User: How does a nanobody grip a site that combines an exposed strand, with backbone groups needing hydrogen-bond partners, a greasy helical surface and polar loops? The target is a SWIM-type domain-containing protein from Nocardiaceae, possibly just one domain of it.

Target: MVSASQPAAFGSTPWGKDWVRRVEPLAVTRPNPMLPRARGLVRNDAVVVEHNEIGQFRCVVSAGKKVETVIISLPRFTATEGKSVLCVLAHHPPSGASSGDLPDEVHAELVSRKMAPVPETVDTSCTCSGRVEPCLHATAATYAISLITDQTPAIALAVRGVDVLAATASNTLPPRWRLIDSLDSAAFFG

Starting nanobody: QVQLVESGGGSVQAGGSLRLSCVASGDDIRNYAVGWFRQAPGKEREGVAALLARYRFAYYADSVKGRFTVSLDNAKNTVYLQMNSLKPEDTALYYCAASEDYSAIYGYPELYAYWGQGTQVTVSA

Predicted structure:
Amino acid sequence: MVSASQPAAFGSTPWGKDWVRRVEPLAVTRPNPMLPRARGLVRNDAVVVEHNEIGQFRCVVSAGKKVETVIISLPRFTATEGKSVLCVLAHHPPSGASSGDLPDEVHAELVSRKMAPVPETVDTSCTCSGRVEPCLHATAATYAISLITDQTPAIALAVRGVDVLAATASNTLPPRWRLIDSLDSAAFFG
Amino acid sequence: QVQLVESGGGSVQAGGSLRLSCVASGDDIRNYAVGWFRQAPGKEREGVAALLARYRFAYYADSVKGRFTVSLDNAKNTVYLQMNSLKPEDTALYYCAASEDYSAIYGYPELYAYWGQGTQVTVSA
């Protein structure tokens, strides 16, 4: 079995499923060949995702001889929202081996408070000249992000401006669960 | 358990380029978050770049983004740090590190359990 070296599915948690739903319509009347092709690009390591700016994923997608850049932009949490997110996190201590492995209950609580990790407003652009929306490259980038957030849900919050990644079970590390107003406000406000 | 060996350090003039290699042995590097750290004399060790190797997800410190690129050669079990447009301020001892905790991608050095010996990079004015 090749379990540890090969990801099995996209959207295996609610964190990643939020992303899959953006490219897989609920009502399908005809097979969409773009979807398996996009998933193939991810499985063949053709998508590199960077998170260098709050509110944005920058994705480099190689399809054949062409390389395209996809920018996926999400609104940052407001100061009030960020405080609420930190409050939710404080009531759901980490239960996994990884400090960024957030329980599905955190996702559910955030949705119930109208602070869904993936908001309805997500802006996507691509350097390709194609007319199909979403294009192959954006679709592939979306699948790549679904896998990343399935594995490390804390990344879904980090892109929105909440840094939860330093927290661990170790009492020798500084706590990473803090209110937004204790951080550089310029880094968390869009 | 994974063992890490860095190479590719050296001396270069400002504006030049270097590529550092981090060769992993004893385990598949894709099981780890891989970080590049640096320490200049008299300064604290700081994160430079990191990669979730399995997912090709990268993070860069503000001081290096746009200039440095981290990448994986899975066949060689090797992570690279391509450093372009080097500045004297980039002079440091550079370390490759690995963590089984994938949240370490943004992380503090405390989250990394496995470290290489370091390779010196010197950038002259």

Reply: The starting design pairs its CDR2 backbone with the target's strand at V49 and H51, lays aromatic side chains against the helical surface, and reaches the loop around target S98 with CDR3. Numbering is sequential along each chain, with no antibody scheme. All structures and changes in binding here are computed predictions, not measurements.

User: The opening round is Y108D. What does that tyrosine do?

Reply: Binder Y108, in CDR3, lies against target R176 and hydrogen-bonds to it. The mutant scores far below the starting design and has no reliable predicted pose. Aspartate could pair with arginine in principle, but it probably lacks the reach and broad face of tyrosine.

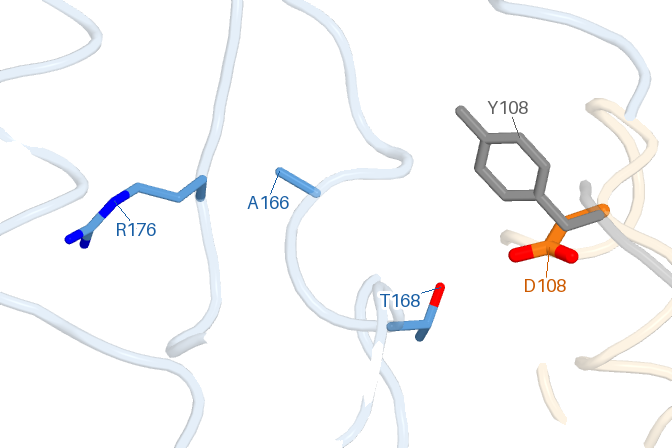
Y108D near target A166, T168 and R176, with the old side chain gray, the new one orange and target residues blue. Dashes in these pictures mark polar contacts in a single prediction; only those that persist from model to model count as bonds in the text.

User: And Y108F, which keeps the ring?

Reply: This removes only the hydroxyl from the residue touching target R176. It too scores far below, with no settled placement. Both replacements lack that hydroxyl, which suggests that a polar tip on a long side chain matters here.

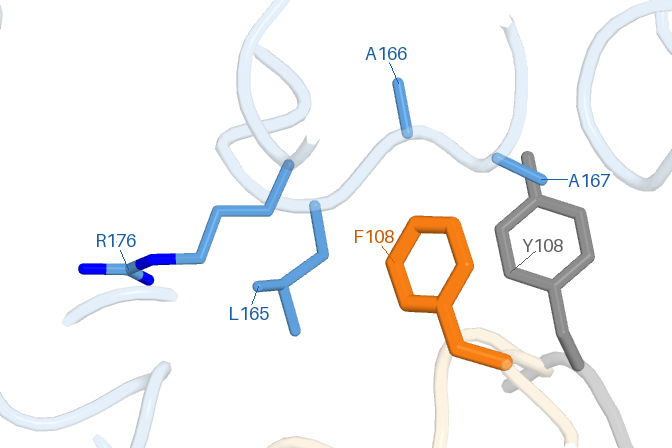
Y108F beside target L165, A166, A167 and R176.

User: What about R30S?

Reply: Binder R30, in CDR1, has no consistent contact with the target. The serine variant falls far below the working design, still the starting sequence, and its pose is uncertain. The contacts do not explain this.

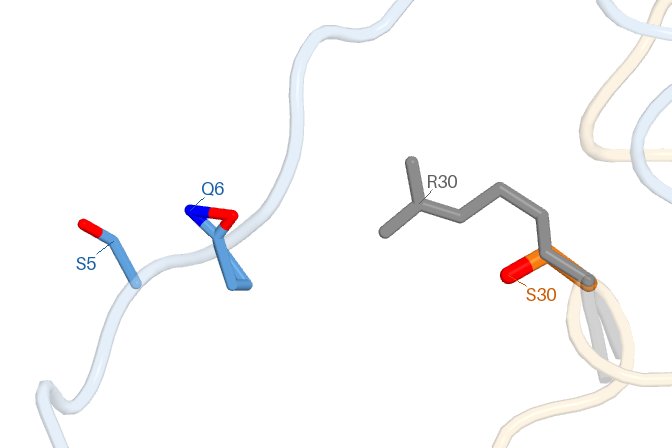
R30S with target S5 and Q6.

User: How does F57L fare?

Reply: Binder F57, in CDR2, nestles among target V49, H51, I148, I155 and the target's own F57, bridging strands and helices. Leucine scores far below, and no dependable complex emerges. It is hydrophobic too, but probably cannot fill this space as the flat ring does.

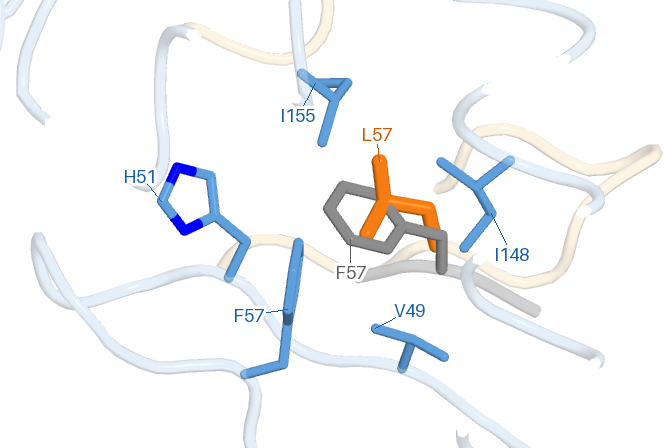
Binder F57L among target V49, H51, F57, I148 and I155.

User: D101E keeps the charge and adds a carbon. What happens?

Reply: Binder D101, in CDR3, rests on target S98 and hydrogen-bonds to S98 and S99, including the S99 backbone. Glutamate scores plainly below the working design. The pose shifts, E101 only grazes target A97, and binder Y55 loses its contact with target L147. The serine loop seems to need the carboxylate at aspartate's shorter reach.

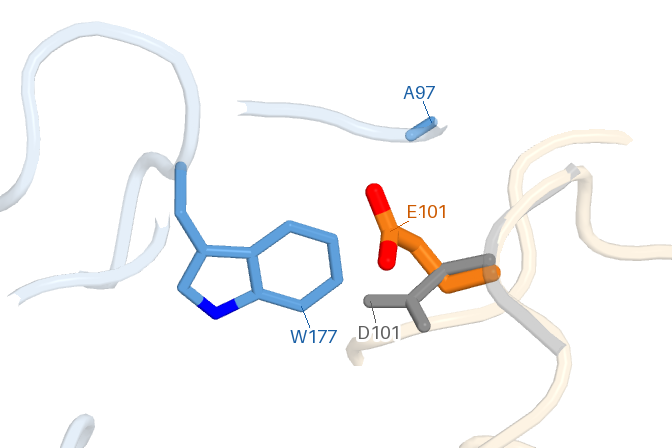
D101E with target A97 and W177, the old binder laid onto the new pose.

User: What does S103F/I105W do in the same CDR?

Reply: Binder S103 hydrogen-bonds to the backbone of target G100 and touches L165, which binder I105 just brushes. The pair lands far below the working design, without a trustworthy pose. Losing a hydrogen bond or crowding in two large rings could be responsible, and the effects cannot be separated.

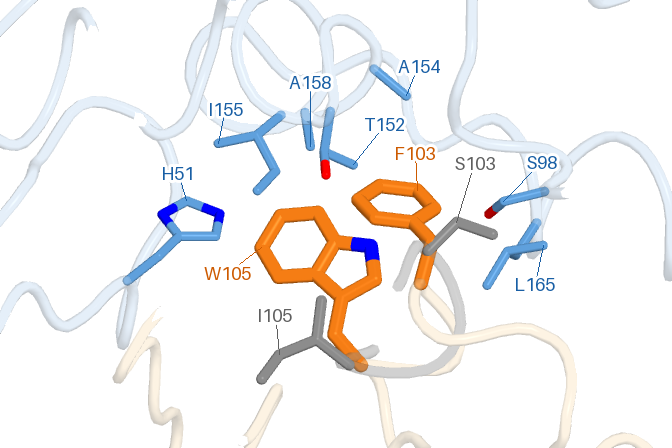
S103F/I105W amid target H51, S98, T152, A154, I155, A158 and L165.

User: And L52W/Y102W?

Reply: Binder L52 lightly touches target T152 and I155, while binder Y102 leans on target Q151. With two tryptophans, the score is far below that of the working design and the placement is unresolved. There may be too little room beside the helix, though either mutation could be the cause.

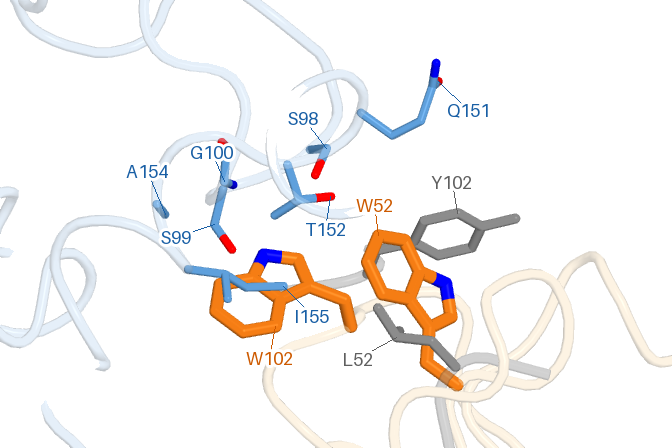
L52W/Y102W with target S98, S99, G100, Q151, T152, A154 and I155.

User: What comes of F57W/D101E?

Reply: This alters the binder's ring between strand and helix along with its aspartate at the serine loop. It scores far below, and the pose is unreliable. D101E alone costs less, so tryptophan probably adds harm, perhaps by overfilling the pocket.

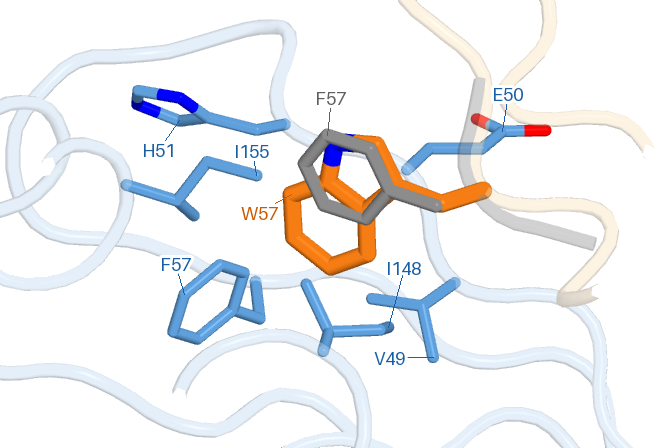
F57W near target V49, E50, H51, F57, I148 and I155, the variant laid onto the earlier pose.

User: How about Y55K?

Reply: Binder Y55, in CDR2, covers target L147, I148 and Q151 and hydrogen-bonds to Q151. Lysine puts the score far below the working design's, with no clear docking arrangement. A flexible, charged side chain is probably a poor cover for this largely nonpolar patch of helix.

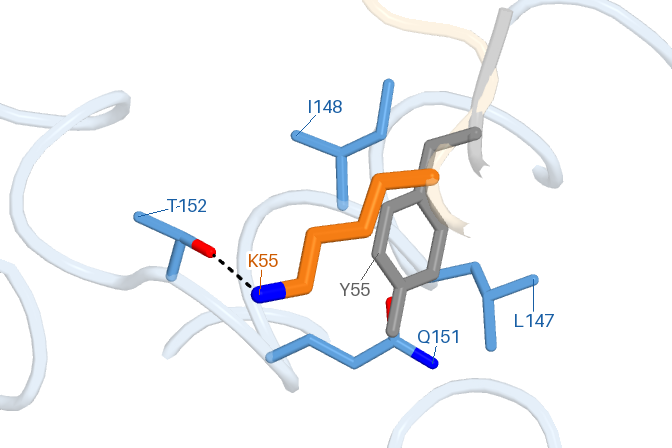
Y55K beside target L147, I148, Q151 and T152.

User: Where does L52K/R54Y come out?

Reply: Binder L52 skims target T152 and I155, and binder R54 touches target S5. The combination comes out far below, with its pose undetermined. A charge beside target I155 may be costly, but the change at 54 could matter just as much.

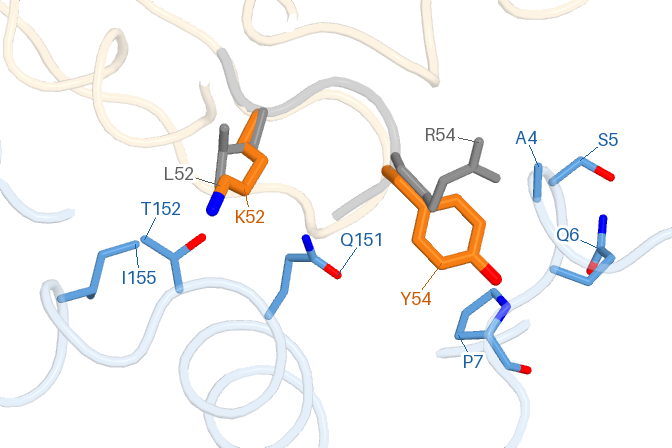
L52K/R54Y with target A4, S5, Q6, P7, Q151, T152 and I155, the variant laid onto the earlier pose.

User: Back at the serine loop, what does D101H give?

Reply: It replaces the binder carboxylate that bonds to target S98 and S99. Histidine scores far below the working design and yields no credible pose. Together with the glutamate result, this suggests that both short reach and the carboxylate's ability to accept hydrogen bonds count.

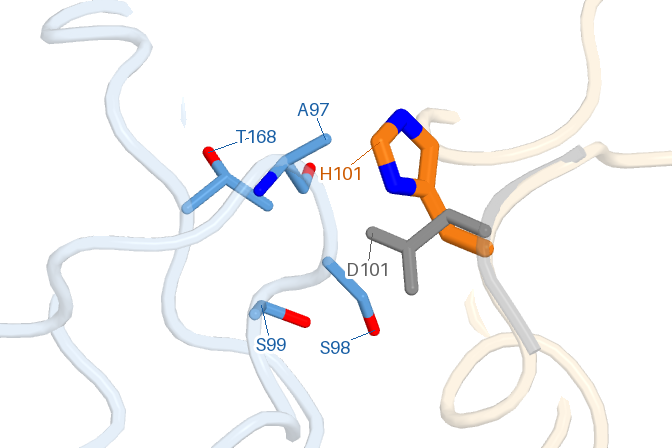
D101H near target A97, S98, S99 and T168, the variant laid onto the earlier pose.

User: And R54L/F57Y?

Reply: Binder R54 contacts target S5, and binder F57 occupies the pocket by target V49 and I148. Their replacements score far below, leaving the complex ill defined. Burying a hydroxyl in that pocket could be unfavorable, although the loss of the arginine clouds the interpretation.

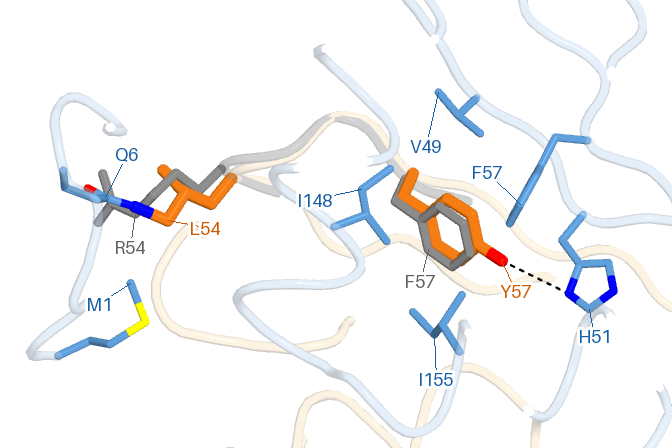
R54L/F57Y with target M1, Q6, V49, H51, F57, I148 and I155.

User: What about F57W/D101G?

Reply: The binder's pocket ring grows, and its side chain at target S98 and S99 disappears. This variant sits far below the working design, with no firm pose. Crowding, lost hydrogen bonds and a more flexible CDR3 are all plausible, and none is isolated.

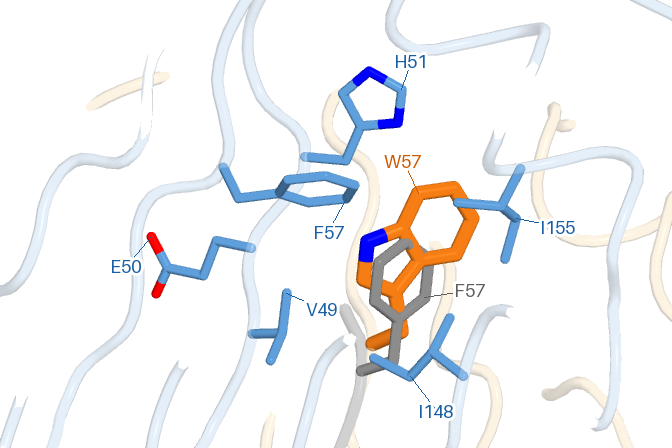
F57W beside target V49, E50, H51, F57, I148 and I155.

User: How does R56F/D101N do?

Reply: Binder R56 forms a salt bridge with target D45, lies against D45 and V48, and pairs its backbone with V49. Binder D101 holds the serine loop. Changing both gives a score far below the working design's and an uncertain placement. Two charged contacts are altered at once, so either could account for the drop.

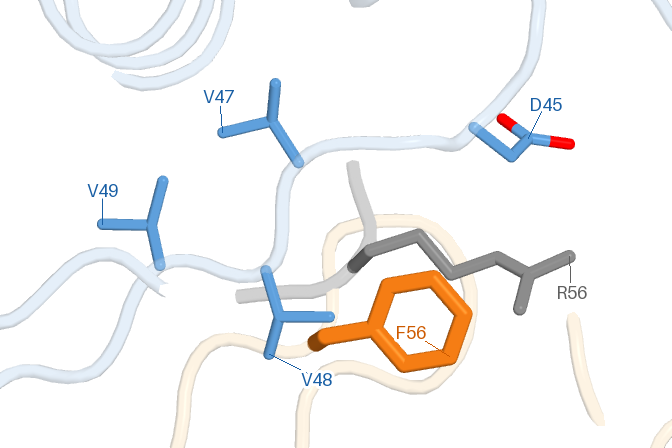
R56F with target D45, V47, V48 and V49.

User: And Y55D/Y102V?

Reply: Both binder tyrosines touch target Q151, and Y55 also covers L147 and I148. The double mutant scores far below and cannot be placed with confidence. As with Y55K, a charge beside nonpolar residues is a likely problem, but valine's share is unknown.

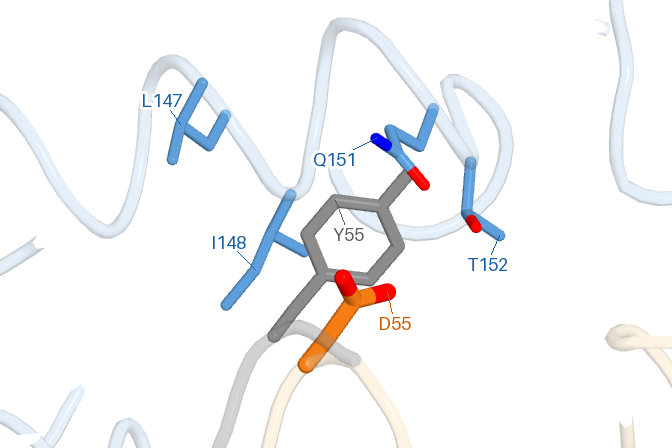
Y55D beside target L147, I148, Q151 and T152.

User: What happens with A58L?

Reply: Binder A58 contributes through its backbone, which hydrogen-bonds to target V49 and H51. Leucine scores far above the working design and is carried forward. L58 keeps those bonds and adds side-chain packing against target V48 and E50. Elsewhere, binder Y108 gains a hydrogen bond to target D163.

Side chains alternate faces along a strand, so V48 and E50 present a surface opposite the one binder F57 uses. Leucine probably helps by covering the valine and the glutamate's nonpolar stem, which alanine is too short to reach.

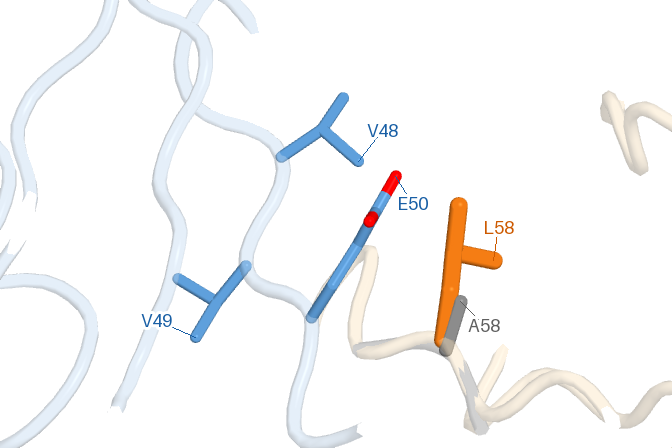
A58L beside target V48, E50 and V49.

User: With L58 in place, what does L52I/Y102L do?

Reply: Binder L52 makes glancing contact with target I155, and binder Y102 rests on target Q151. The pair scores plainly above the A58L design and becomes the working design. I52 still only brushes I155, while L102 lightly touches target S98 and T152. Binder Y59 gains packing on target H51, and binder Y55 loses its hydrogen bond to Q151.

Moderate-sized aliphatic side chains may let the neighboring residues settle better. The new residues' own slight contacts do not explain the gain, and neither mutation can take the credit alone.

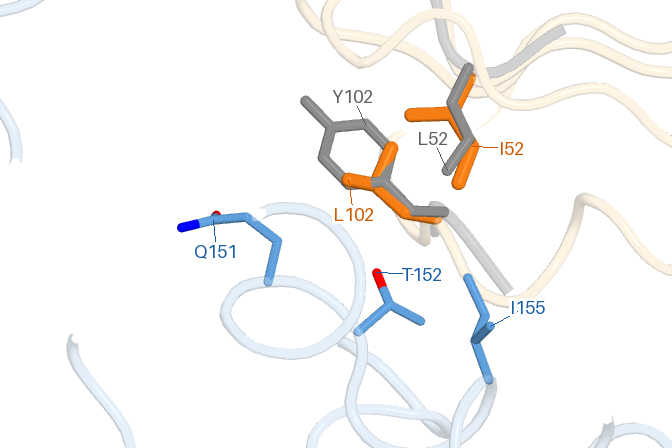
L52I/Y102L with target Q151, T152 and I155.

User: Which design is best overall?

Reply: The one carrying L52I/A58L/Y102L, which scores far above the start and has a confidently predicted interface.

Final nanobody: QVQLVESGGGSVQAGGSLRLSCVASGDDIRNYAVGWFRQAPGKEREGVAALIARYRFLYYADSVKGRFTVSLDNAKNTVYLQMNSLKPEDTALYYCAASEDLSAIYGYPELYAYWGQGTQVTVSA

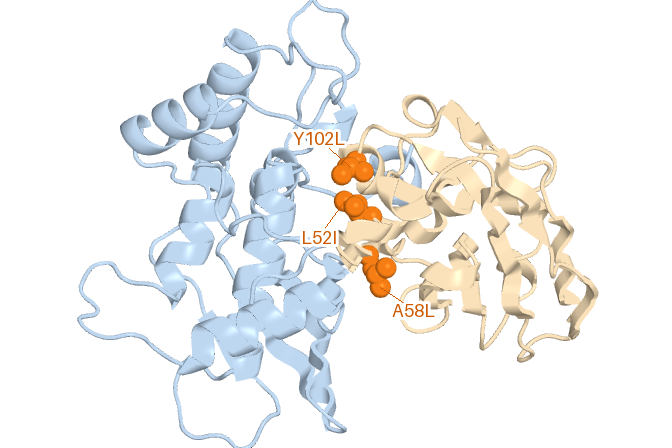
The whole final complex, with the target pale blue, the binder pale orange and side chains that differ from the start as orange spheres.

User: So what does this target want from a binder?

Reply: The predictions favor a CDR2 that pairs its backbone with target V49 and H51 and covers both faces of that strand. Binder F57 suits the hydrophobic pocket on one face, and L58 covers target V48 and E50 on the other. Binder Y55 shields target L147 and I148, where its ring seems more important than its hydrogen bond. Binder R56 supplies a positive charge for target D45, though it is never mutated alone.

In CDR3, they favor a short carboxylate at 101 for target S98 and S99, and a tyrosine with its hydroxyl at 108, which in the final model bonds to target D163 and packs against L165. Binder S103 adds hydrogen bonds to the serine loop, and I52 and L102 are favored as a pair. The final model also has binder Y59 and Y106 against target H51 and F188, and binder Y60 and K65 bonded to target N52, all untested by mutation.

The predictions argue against a charge at binder 55, a smaller or larger residue at 57, a longer or bulkier one at 101, and losing the hydroxyl at 108. Paired large aromatics at 52 and 102, or at 103 and 105, also fare poorly. Even binder R30, with no steady target contact, cannot be assumed free to change.